Designing a minibinder for a winged helix-turn-helix regulator

The target is a winged helix-turn-helix transcriptional regulator from a Chloroflexota bacterium, or possibly one domain of it. The binding site is mostly helical, with hydrophobic patches bordered by arginines and loops.

Target sequence: MPRLSSSASGQMTQAELAELLPLLPALTKAMTRRSHEVPAGIKADWRGHGLAPRHMNLLVSLALAGPMSVSELSARLDVGLATASLIVGELGRVGLVVRTEDENDRRRTIVDLAPAHRQAITAFVSRRAGVLKSALEPLQPQERAGLVKGLRAIVAALETASPEDTLAGSPPPLRGKVGVGGPATRRRSSR

The starting binder has 63 residues, forming two helices joined by a loop: MSEEFKKALEEGIEATDKLADRLFDLIEEAKNGAFTEEETEIIKQMYKAANEINMDLYILLQQ

Every structure here is predicted, and every outcome is computed from those structures rather than measured. Each step edits the parent, the best design so far.

1. What does N51F do in the binder's second helix, where the asparagine rests on target P53? It brings a predicted gain and becomes the parent. The ring keeps P53 and also reaches target W46, A52 and M56, probably covering a hydrophobic patch that the small, polar asparagine cannot.

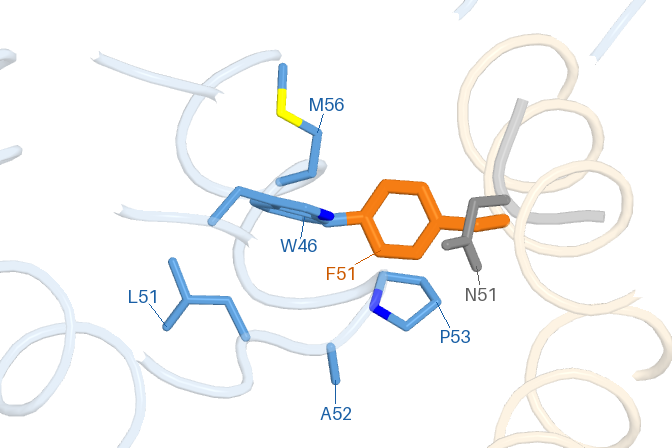
Binder edit N51F beside target W46, A52, P53 and M56, with the old side chain gray, the new one orange and target residues blue. Dashes in these pictures mark polar contacts in a single prediction; only those that persist from model to model count as bonds in the text.

2. How does E4W/A15Y/M55L fare? In the first helix, E4 has no steady contact and A15 grazes target R152 and V155; in the second, M55 lies against target M56, F124 and R128. The variant scores below the parent. W4 reaches target P141, Q142 and A145, while Y15 and L55 pack against their predecessors' neighbors. However, the binder shifts and its I59 loses target L132, so added bulk may disturb the fit.

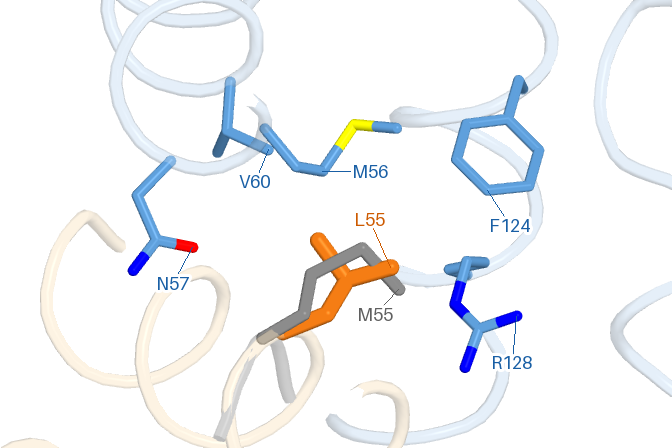
Binder edit M55L near target M56, F124 and R128.

3. What follows from E11K/L19Y/A49K? Binder E11 forms a salt bridge with target R152, L19 meets target V155 and E159, and A49 brushes target M31. The predicted loss is large, and the model cannot place the binder reliably. Lysine facing arginine could repel, and the larger residues could crowd the interface, but no edit is isolated.

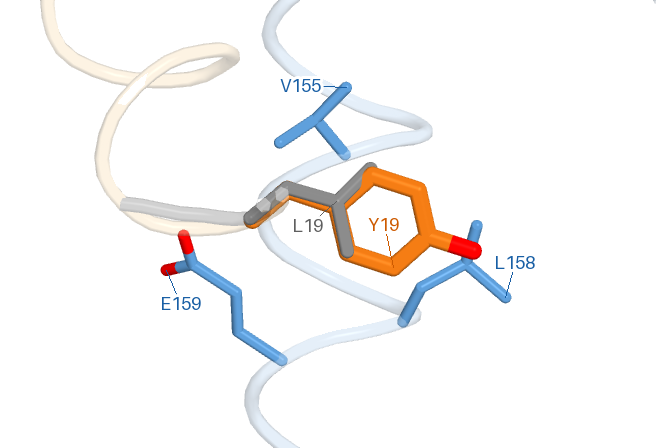
Binder edit L19Y, laid onto the parent's pose, near target V155, L158 and E159.

4. What happens with E52P, where the glutamate touches target M31 and S35 and pairs with R128? The modelled interface deteriorates sharply. Proline retains only M31. It cannot hydrogen-bond to the arginine, and it probably strains the second helix.

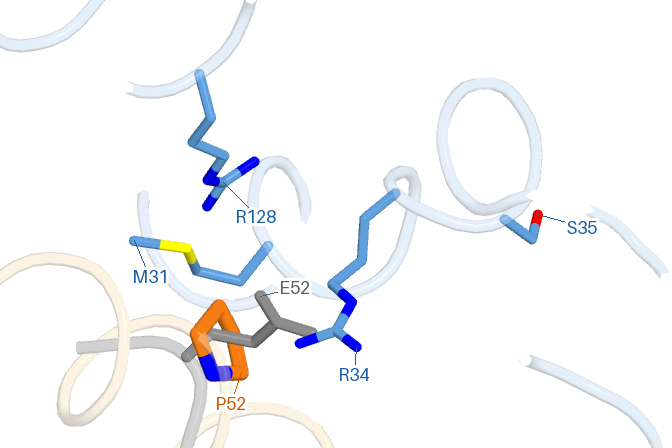
Binder edit E52P near target M31, S35 and R128.

5. What does M55S make of the methionine's place against target M56, F124 and R128? It is predicted to be very harmful, leaving no dependable binding arrangement. Serine is likely too short and polar to fill this largely hydrophobic space.

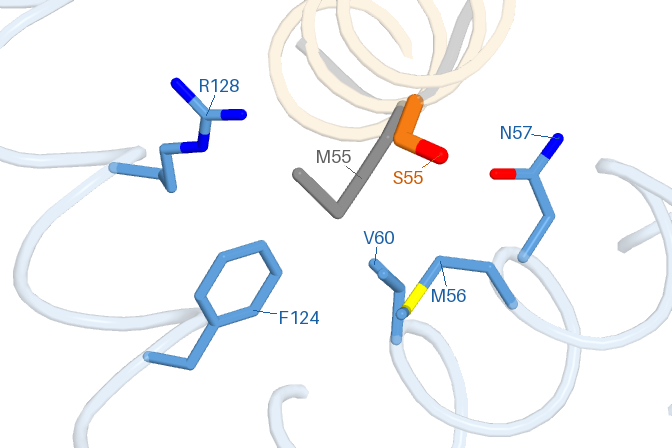
Binder edit M55S near target M56, F124 and R128.

6. What is the effect of I42Q, at a second-helix position with no steady target contact? It scores above the parent and is kept. Q42 and neighboring I43 now both touch target L167, suggesting that this end of the helix settles against the target's loop.

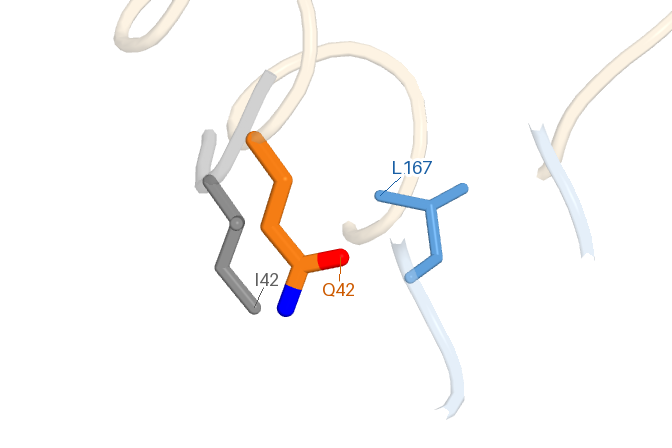
Binder edit I42Q beside target L167.

7. How does E39Q affect a nearby glutamate that leans on target L167? The result is a predicted loss. Glutamine only skims target L167 and S170, and binder R22 loses a hydrogen bond to the backbone of target E159. The hold on this region may loosen.

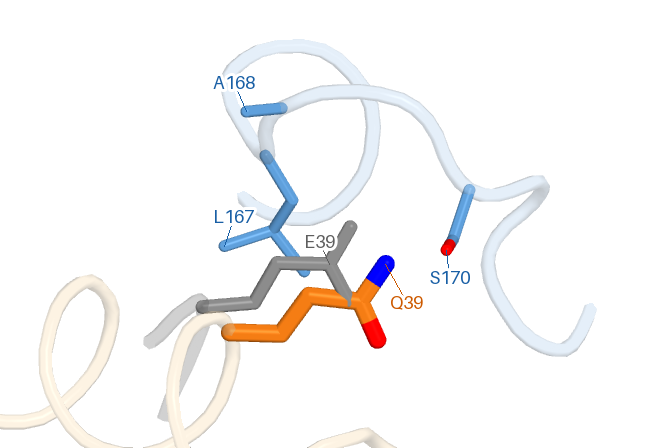
Binder edit E39Q near target L167 and S170.

8. What comes of F5L/F24Y/Q63I? Binder F5 sits against target R144, A145 and V148, F24 grazes target G50, and terminal Q63 brushes target L64 and A129. The modelled interface deteriorates. L5 and Y24 keep the same neighbors and I63 meets target K133, so the contacts offer no clear explanation.

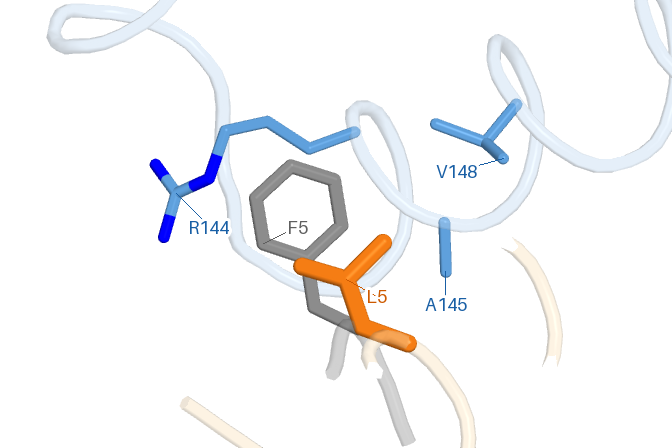
Binder edit F5L near target R144, A145 and V148.

9. And F5Y/F51N/D56S? Binder F5 touches target R144, A145 and V148, F51 covers the patch around target P53, and D56 pairs with target R128 while touching L132. This scores far below the parent. Y5 loses V148, N51 retains only P53, and S56 gives up the salt bridge. Undoing step 1 probably contributes, and the missing charge pair may add to the cost.

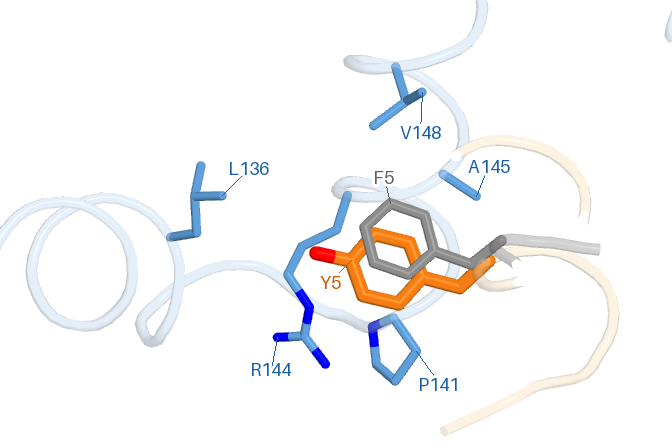
Binder edit F5Y near target R144, A145 and V148.

10. What does F35Y/E52Q change, given that F35 in the binder's loop has no steady contact and E52 touches target M31 and pairs with R128? The pair is predicted to be helpful and is carried forward. Y35 reaches target L167, while Q52 packs against target M31, R34 and S35 and hydrogen-bonds to R128. Binder Q45 also gains a hydrogen bond with target T32. Unlike proline, glutamine suits a helix and keeps a polar link, though either edit could account for the gain.

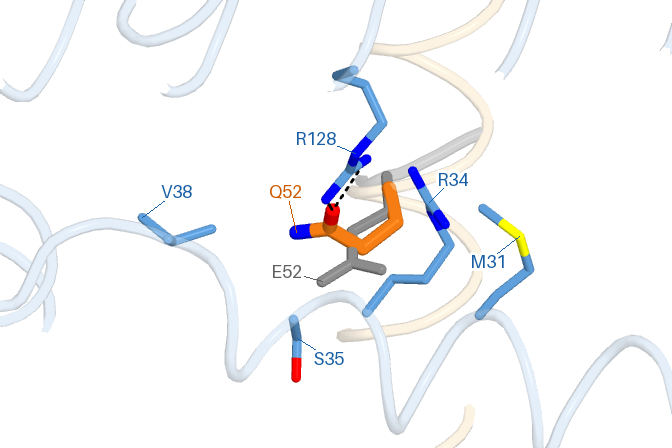
Binder edit E52Q near target M31, R34, S35 and R128.

11. How does E39Q behave in this parent, where the glutamate still rests on target L167? It is predicted to be harmful. Q39 keeps L167, but binder I43 loses it, and binder E4 loses a salt bridge with target K149. Binder E11 regains its own with target R152. These scattered changes suggest no simple cause.

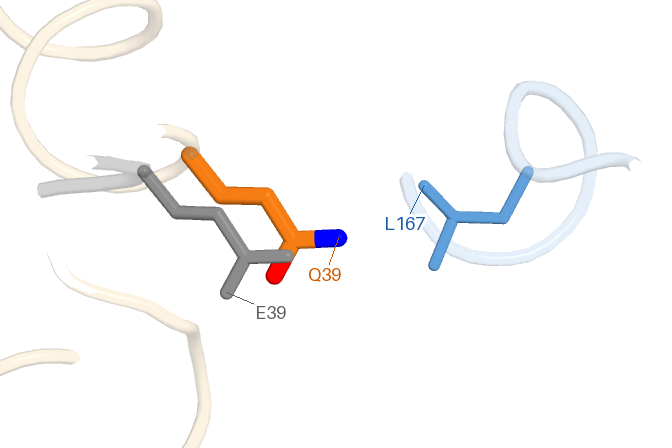
Binder edit E39Q beside target L167.

12. What about A15V/R22A/E29D? Binder A15 touches target V155, R22 lightly contacts the target from E159 to P163, and E29 has no steady partner. A large predicted loss follows. V15 keeps V155, and neither A22 nor D29 holds the target. The binder shifts, and its E4 and F5 leave target A145. Branched valine may fit the helix poorly, or the arginine's reach may be missed.

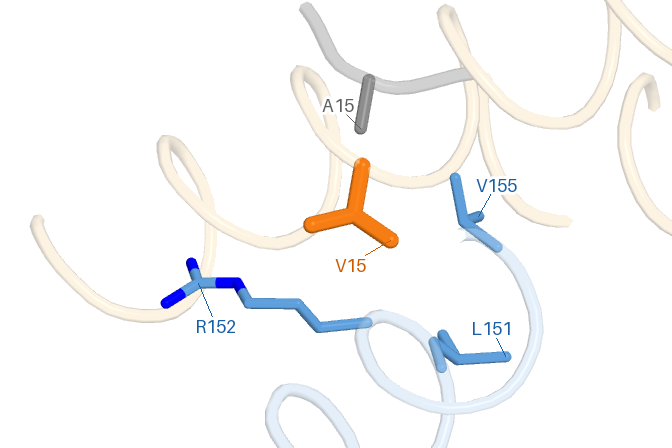
Binder edit A15V near target L151, R152 and V155.

13. Where does F5Y/E39Q/Y58F lead? Binder F5 lies on target R144, A145 and V148, and E39 on target L167. Y58 packs against target N57, V60 and L77 and hydrogen-bonds to S61. The modelled interface improves, and all three edits enter the parent. Y5 loses V148, Q39 adds target P171, and F58 trades the hydrogen bond for contact with target R76. Since E39Q scores lower alone in earlier parents, its value may depend on context, or the other edits may outweigh it.

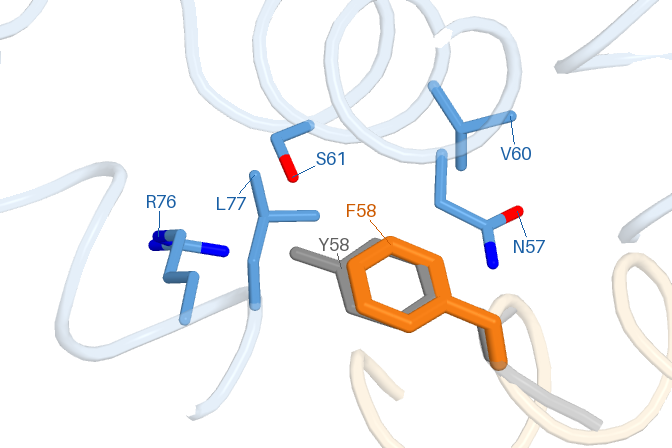
Binder edit Y58F near target N57, V60, S61, R76 and L77.

14. What results from T16H/F58Q, where T16 touches target V155 and F58 sits among target N57, V60, R76 and L77? The variant falls far below the parent, with no trustworthy placement on the target. Losing the ring may leave hydrophobic surface uncovered, or histidine may crowd V155.

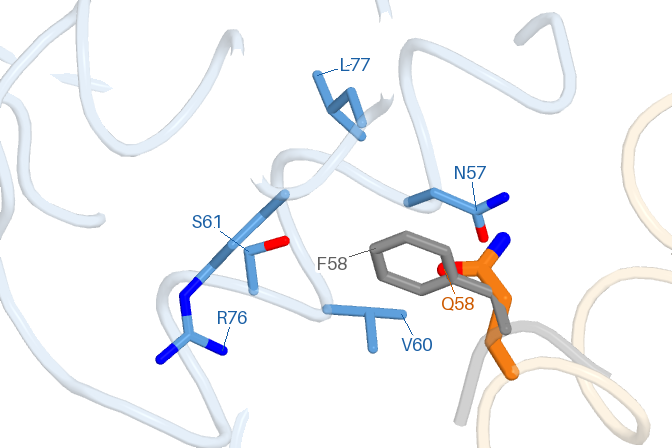
Binder edit F58Q, laid onto the parent's pose, near target N57, V60, R76 and L77.

15. What does A49P do where the alanine meets target T28? The predicted loss is large. Proline only brushes target T28 and M31, and binder Q45 loses its hold on target T32. Lacking a backbone NH, proline probably distorts the helix here.

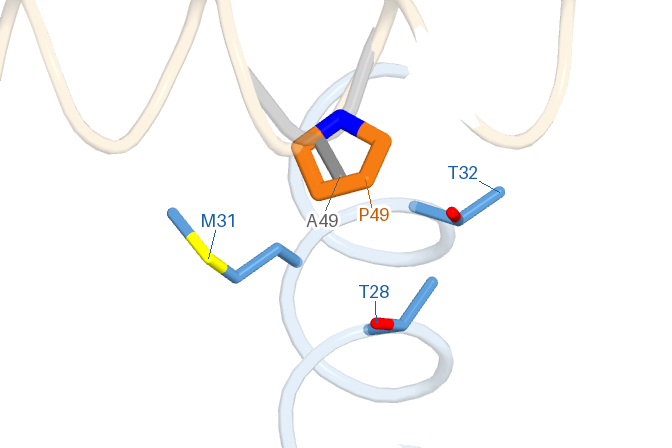
Binder edit A49P near target T28, M31 and T32.

The best design comes from step 13 and carries F5Y/F35Y/E39Q/I42Q/N51F/E52Q/Y58F. It scores far above the start, with a confidently predicted interface.

Final sequence: MSEEYKKALEEGIEATDKLADRLFDLIEEAKNGAYTEEQTEQIKQMYKAAFQINMDLFILLQQ

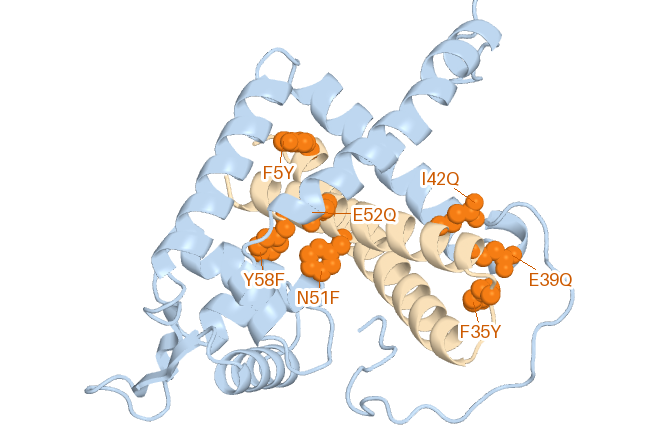
The final complex, with the target pale blue, the binder pale orange and side chains that differ from the start as orange spheres.

The predictions favor a binder whose second helix carries the core of the interface. The clearest preferences are phenylalanine at 51, over target P53 and M56, and a long hydrophobic side chain such as methionine at 55, against target F124. The best design also has an aromatic ring at 58 beside target V60 and L77, and polar Q52 and acidic D56 facing target R128. Binder Y35, Q39 and I43 gather around target L167, while the first helix sets small A15 and T16 against target V155 and pairs E11 with target R152.

The predictions disfavor proline at 49 or 52 and small polar residues at 51 or 55. Less certainly, because these edits come in combinations, they argue against extra bulk near target V155, a positive charge facing target R152 and removal of the ring at binder position 58.